Mutating a minibinder against a Streptomyces Ig domain protein

The starting design is an 87-residue minibinder that lays its strands and loops against a bacterial Ig domain-containing protein from Streptomyces. All structures and outcomes here are computed, and none is measured.

Target: MAPGERVQAAPKVQLWLTEDGKHWSTPDQPNQFRSVVDGNLDLSRPGVSLQAEQVEGRYFLSGLYHGKGDAASVTVVTGDGSVTGRVVHLAGQPGWGAWYATIPLPSGSHSTGREPNFVHSVTVRDAAGHTIATLSTR

Starting binder: GIIVRQVYSSQDPGRQNFDVFKDGVQYDAVLYPEDGSDEFAADQDYVLRIREYDDDNRRRPAPVYRVRLTDSIDYDETAERITRILQ

The predicted pose of the binder on its target:
């Protein structure tokens, strides 16, 4: 995708990328950003991040990924099963990108701030099915 | 109000990362060991760094807060501390 190109990542959620990171908007926070250049990530090693927010009665899950290979898919394993999300990255081979998925609110969800415990893993793979990066909360 | 959302990372077992949003302004917050370890240890000094992003997604200089943890890292406790700092 081109820098600044917006995708409709979920109802009332737009997502776009710049060379500096992942951007997204929701009705409550219209200008959100997660940097790949602020020193919080070690891009020389594989990685996947995860954040969750409720939007329009569903969980919008998203994050950054980085690692060797050309990402083609993301699988999110939750307490309610597996969900296939989307991966996006800037043109060329920048070595990083964003992923996103929308799920229904989890059964027995709670307000403790421990929503990632419902998400068991996030795995990004290339077209051949090789793992580029994975996050496990278990 | 102030919104503090945890960001989980496969790379940071000994760190806590947060997206923070106050009145249209975004910050990132990171809790990490003062000694530079990449492992969690109870009863150790940590640094809480809170950085504001401006409209061009550039970082401003940020204050550093020292935090002593006596047991496991509690995400809710860190989020409350961030909230108090930014009020």
């Amino acid at each position: 995708m081109a820098p600044g190109e917006r995708v409709q990542a979920a109802p009332k959620v737009q997502l776009w990328l710049t060379e500096d990171g992942k951007h997204w908007s929701t009705p409550d926070q219209p200008n959100q950003f997660r940097s790949v250049v602020d020193g919080n990530l070690d891009l020389s090693r594989p990685g996947v991040s995860l954040q969750a927010e409720q939007v329009e009665g569903r969980y919008f899950l998203s994050g950054l990924y980085h690692g060797k290979g050309d990402a083609a898919s993301v699988t999110v394993v939750t307490g309610d099963g597996s969900v296939t999300g989307r991966v996006v990255h800037l043109a060329g081979q920048p070595g990083w990108g964003a992923w996103y998925a929308t799920i229904p609110l989890p059964s027995g969800s709670h307000s403790t701030g421990r929503e990632p415990n419902f998400v068991h893993s996030v795995t990004v793979r290339d077209a051949a099915g090789h793992t580029i990066a994975t996050l496990s909360t278990r | 109000g102030i919104i503090v959302r945890q960001v989980y990372s496969s790379q940071d077992p000994g760190r806590q990362n947060f997206d923070v949003f106050k009145d249209g302004v975004q910050y990132d917050a990171v809790l990490y060991p003062e000694d530079g370890s990449d492992e969690f240890a109870a009863d150790q000094d940590y640094v809480l760094r809170i950085r504001e992003y401006d409209d061009d997604n550039r970082r401003r200089p940020a204050p550093v807060y020292r935090v002593r943890l006596t047991d496991s890292i509690d995400y809710d406790e860190t989020a409350e501390r961030i909230t108090r700092i930014l009020q």

The binder's Tyr8 and Ser10 pair backbone to backbone with target Leu50 and Val48, and its Gln11 hydrogen-bonds to a target loop. Binder Arg5, Asp19 and Arg51 form salt bridges with target Glu53, Arg34 and Asp38, respectively, while several binder side chains gather around target Phe33. Each candidate mutates the reference, the best binder so far.

What happens to binding with glutamine 6 to asparagine, arginine 51 to lysine and aspartate 76 to asparagine? It likely goes down. Lys51 keeps the charge but loses arginine's salt bridge and backbone hydrogen bond to target Asp38, perhaps for lack of reach. Asn6 and Asn76 only graze the target.

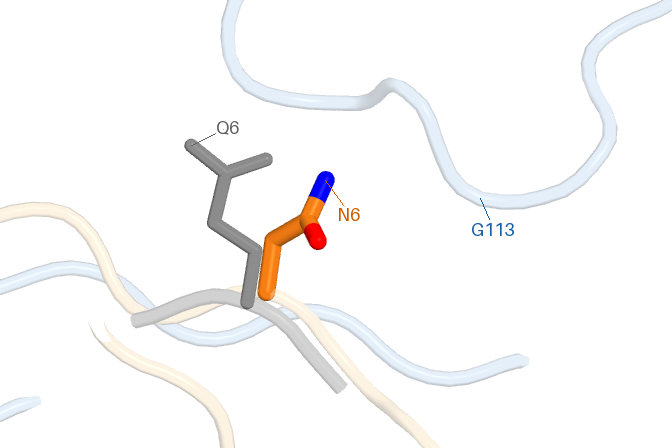
Glutamine 6 to asparagine near target Gly113, with old side chains gray, new ones orange and target residues blue. Dashes in these pictures mark polar contacts in a single prediction; the discussion ignores those that don't recur across predictions.

Are serine 9 to histidine, glutamine 11 to histidine and aspartate 76 to tyrosine bad news for binding? Neither good nor bad, by prediction, so the reference stays. His9 hydrogen-bonds to target Arg34 and Tyr76 meets target Arg114, but His11 keeps only part of glutamine's bonding to the target loop. Gains and losses may cancel.

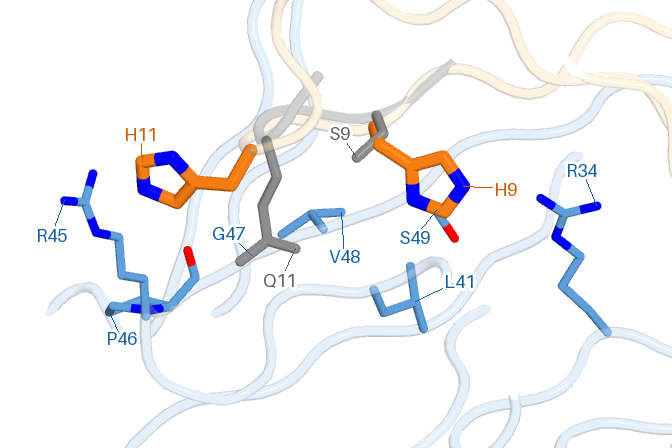
Glutamine 11 and serine 9 to histidine, with target Arg34, Arg45 and Pro46.

Is the binder worse than the reference after arginine 5 to tyrosine, valine 7 to alanine and aspartate 19 to isoleucine? Yes, it is predicted to bind far worse. Uncharged Tyr5 and Ile19 still touch the target but lose the salt bridges to its Glu53 and Arg34. Little Ala7 also gives up valine's snug fit against target Arg34 and Gln51.

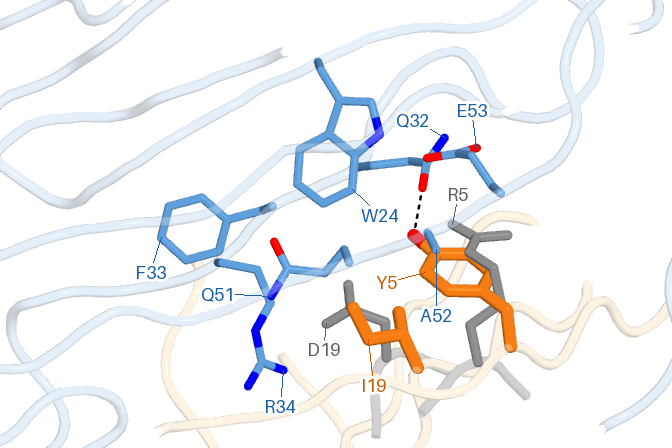
Arginine 5 to tyrosine and aspartate 19 to isoleucine, with target Gln32, Arg34 and Glu53.

What becomes of binding with glutamine 26 to alanine and aspartate 76 to asparagine? It likely falls. Gln26, on the third strand, rests against target Phe33 and hydrogen-bonds to its backbone, a bond alanine's methyl cannot make. That loss is a plausible cause, though Asn76 comes with it.

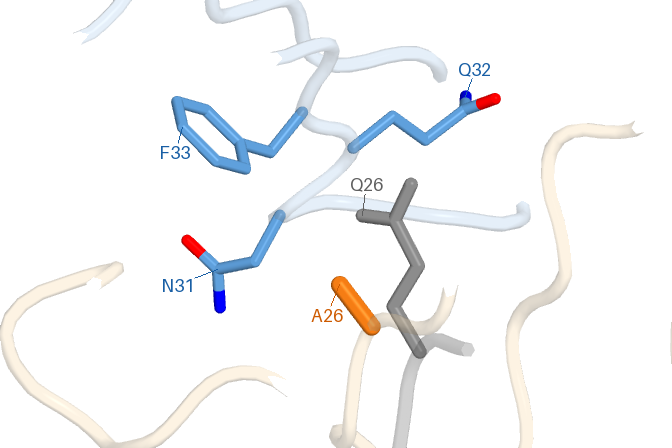
Glutamine 26 to alanine beside target Phe33.

Do asparagine 17 to aspartate and phenylalanine 18 to isoleucine spell trouble? Yes, predicted binding weakens. On the second strand, Asp17 gains a salt bridge to target Arg34, while Ile18 loses only a faint touch there. The contacts do not explain the decline.

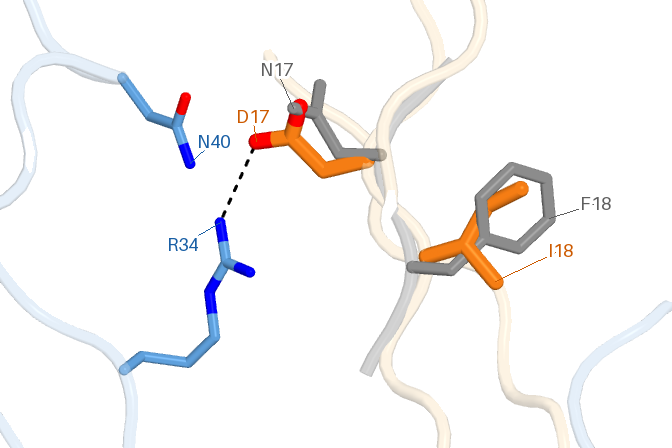
Asparagine 17 to aspartate and phenylalanine 18 to isoleucine, with target Arg34 and Asn40.

Does the binder fall behind after serine 9 to histidine and valine 30 to glutamine? No, it is predicted to bind about the same, and the reference stands. His9 reaches farther than serine, touching target Ser49 and bonding to the backbone of target Asn40, without evident benefit. Gln30, like valine, stays marginal.

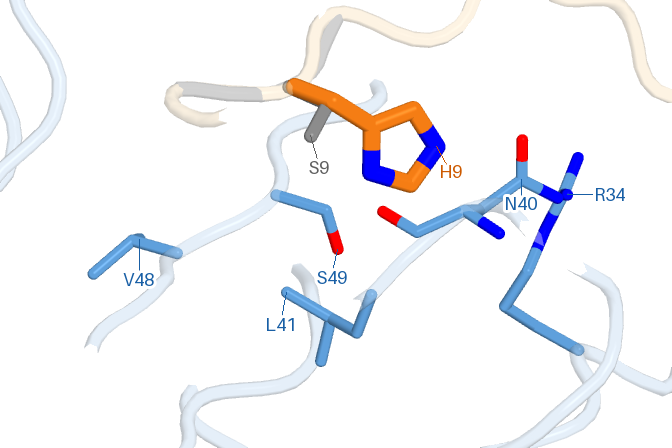
Serine 9 to histidine, with target Asn40 and Ser49.

What happens with phenylalanine 18 to leucine, arginine 51 to methionine and tyrosine 53 to glutamate? Binding likely drops sharply. The candidate has no reliable modelled placement, so its contacts are unknown. Arg51 and Tyr53 both bond to target Asp38 in the reference, and removing a positive charge while adding a negative one there may be repulsive.

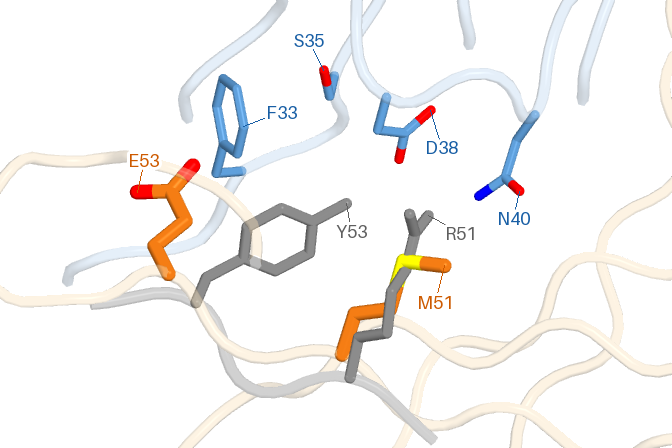
Tyrosine 53 to glutamate and arginine 51 to methionine, overlaid on the earlier pose near target Phe33 and Asp38.

Are glutamine 11 to asparagine, aspartate 19 to methionine and phenylalanine 21 to leucine bad news? Neither good nor bad, the prediction says, and the reference holds. Asn11 preserves the amide's bonds to the backbone of target Asp42, Arg45 and Pro46. Met19 loses the salt bridge but settles against target Trp24 and Gln32, which may compensate. Leu21 still meets target Gln29 and adds Gln32.

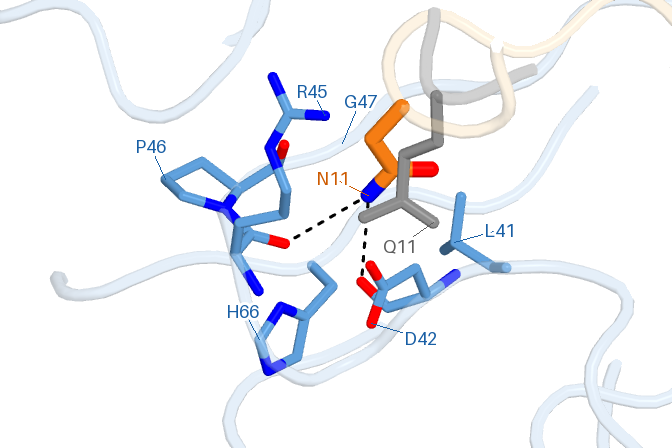
Glutamine 11 to asparagine, with target Asp42, Arg45 and Pro46.

Is this a worse binder after arginine 5 to threonine, arginine 51 to glutamate and arginine 59 to glutamine? Yes, it is expected to bind worse. Gln59 still bonds to target Asp38, but Thr5 and Glu51 forfeit the salt bridges to target Glu53 and Asp38. These acidic sites seem to prefer positive partners.

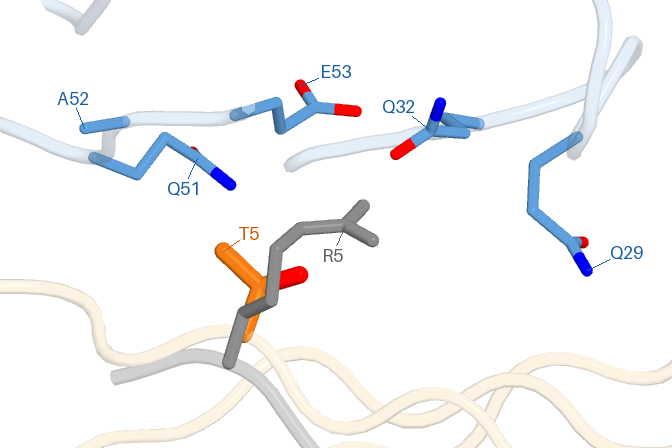
Arginine 5 to threonine, with target Gln32 and Glu53.

Where does binding go with tyrosine 8 to glycine and arginine 59 to tyrosine? Likely down. Gly8 keeps the backbone pairing with target Leu50 but has no side chain to cover target Pro116. Tyr59 lets go of target Asp38, and the binder shifts, shedding contacts at its positions 7, 19 and 21 while making others.

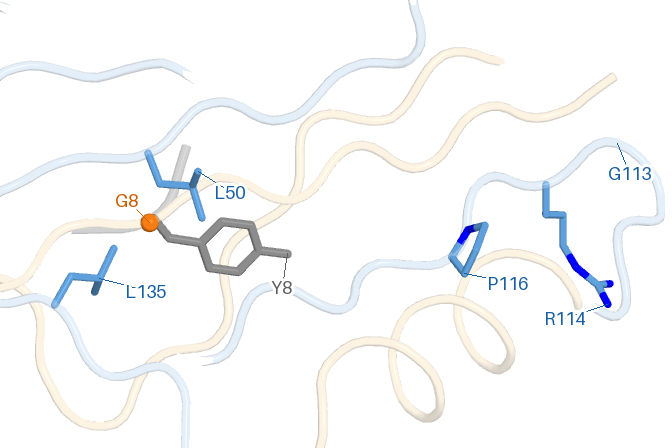
Tyrosine 8 to glycine, with target Leu50 and Pro116.

Would arginine 5 to leucine and phenylalanine 18 to lysine be bad news? Yes, predicted binding is far weaker, with no trustworthy docked position. Leucine cannot reproduce Arg5's bonds to target Gln32 and Glu53, and Lys18 might bring a positive charge near target Arg34. Either could contribute.

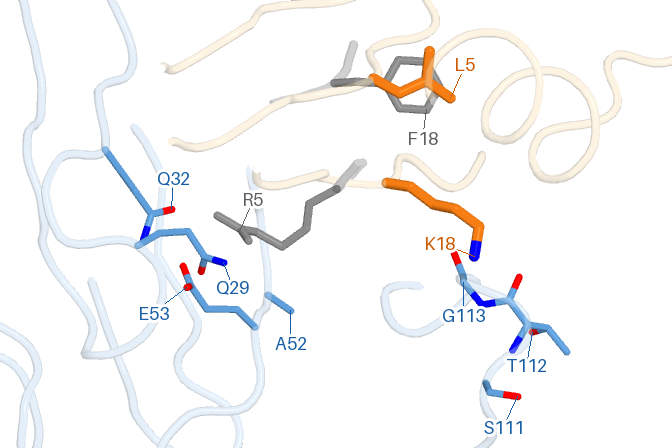
Arginine 5 to leucine and phenylalanine 18 to lysine, overlaid on the earlier pose with target Gln32 and Glu53.

Is the binder worse after tyrosine 8 to phenylalanine and aspartate 76 to serine? No, predicted binding is about level, leaving the reference in place. Phe8 retains the contacts with target Leu50 and Pro116, suggesting that tyrosine's hydroxyl is dispensable. Ser76 merely brushes target Arg114.

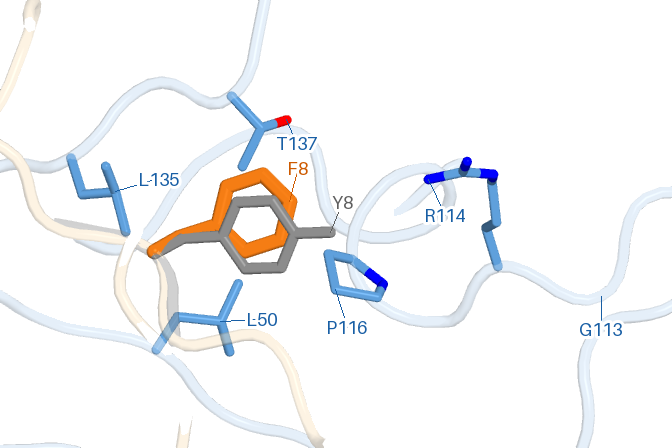
Tyrosine 8 to phenylalanine, with target Leu50 and Pro116.

What happens with tyrosine 8 to leucine, aspartate 19 to glutamate and arginine 59 to leucine? Binding likely goes up, and all three carry forward into a new reference. Branched Leu8 nestles against target Leu50 as well as Pro116, perhaps fitting this nonpolar patch better than a flat ring. Glu19 keeps the bond to target Gln51 but lacks the salt bridge, and Leu59 touches target Asp38 without bonding. No single mutation can claim the gain.

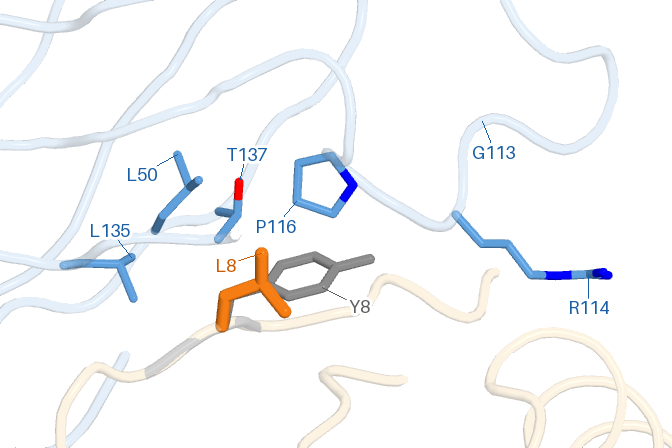
Tyrosine 8 to leucine, with target Leu50 and Pro116.

Are tyrosine 53 to arginine and tyrosine 75 to phenylalanine bad news? No, they are predicted to be good news, and both join the reference. Arg53 still lies against target Phe33 and turns a hydrogen bond with target Asp38 into a salt bridge, suiting both ring and acid. On the helix, Phe75 gains contact with target Arg114. Binder Glu19 now bridges to target Arg34, so the gain may have several sources.

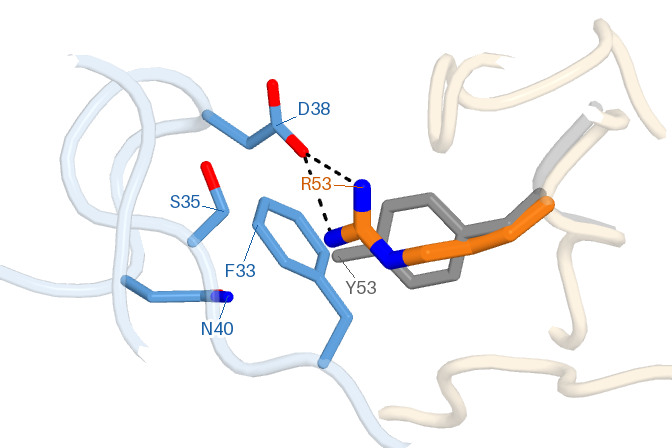
Tyrosine 53 to arginine, with target Phe33 and Asp38.

Does the binder trail this reference after arginine 53 to glutamate and aspartate 76 to asparagine? Yes, it is predicted to bind far worse. Glu53 in the binder loses hold of target Phe33 and Asp38, plausibly through charge repulsion. The binder shifts, and although Asn76 bonds to target Tyr59, binder Leu8 leaves target Pro116.

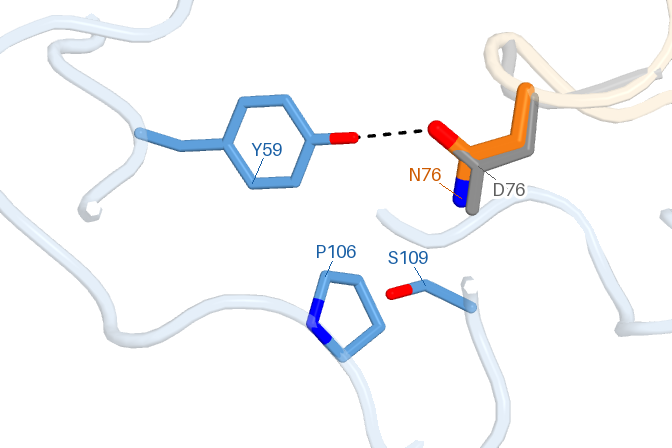
Aspartate 76 to asparagine near target Tyr59, with the old binder overlaid on the new pose.

How does binding respond to isoleucine 3 to arginine and aspartate 55 to glutamate? It likely stays put, as does the reference. Arg3 only skims target Asp28 and Gln29, much as isoleucine skims Gln29, and neither acid at binder position 55 holds the target.

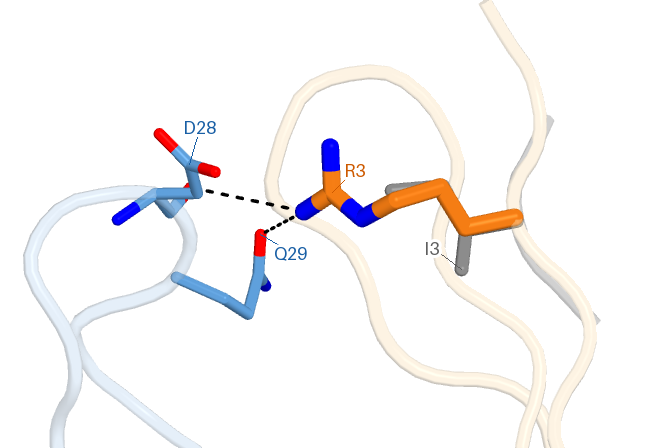
Isoleucine 3 to arginine, with target Asp28 and Gln29.

Are asparagine 17 to aspartate, aspartate 55 to glutamate and asparagine 57 to histidine bad news? Neither good nor bad in the prediction, so none is kept. Asp17 bridges to target Arg34, His57 adds a bond to target Asn31 while staying against Phe33, and Glu55 remains peripheral. Binder Asp28 again nears the like-charged target Asp38, possibly offsetting these gains.

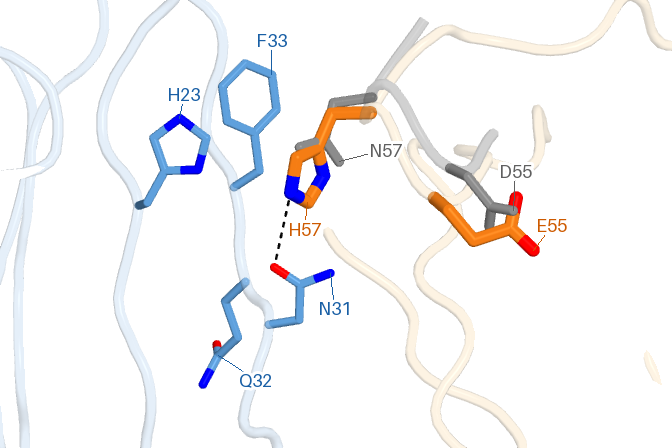
Asparagine 57 to histidine and aspartate 55 to glutamate, with target Asn31 and Phe33.

The best design carries Leu8, Glu19, Arg53, Leu59 and Phe75. It is predicted to bind far better than the start, with a confidently modelled interface.

Final binder: GIIVRQVLSSQDPGRQNFEVFKDGVQYDAVLYPEDGSDEFAADQDYVLRIRERDDDNRLRPAPVYRVRLTDSIDFDETAERITRILQ

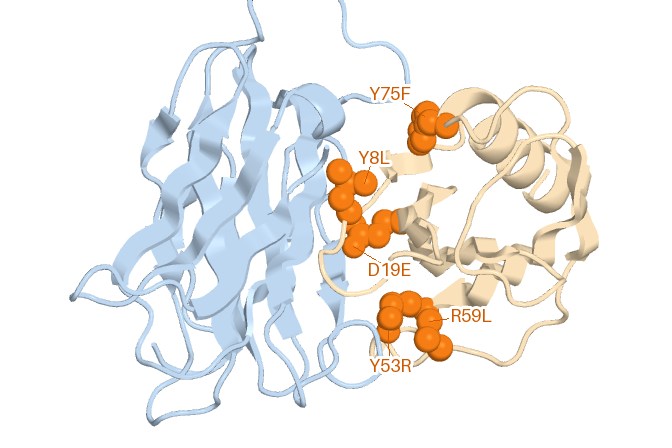
The final complex, with target pale blue, binder pale orange and mutated side chains as orange spheres.

The predictions favor a binder whose positions 8 and 10 pair with the backbone of target Leu50 and Val48, with leucine at 8 covering target Leu50 and Pro116. They favor arginine at binder position 5 for target Glu53, and at 53 for target Phe33 and Asp38. Glutamate suits position 19 beside target Arg34, though methionine appears tolerable. Amides at binder positions 11 and 26 bond to target backbone, while nonpolar Val7, Phe21, Leu59 and Phe75 fill out the contact.

The predictions discourage acids facing target Asp38, replacing binder Arg5, and stripping the side chains from positions 8 or 26. Every candidate altering binder Phe18 or Arg51 also fares worse, although neither holds the target steadily in the final design. Because mutations come in groups, these preferences are inferences, and extra contacts alone do not ensure better predicted binding.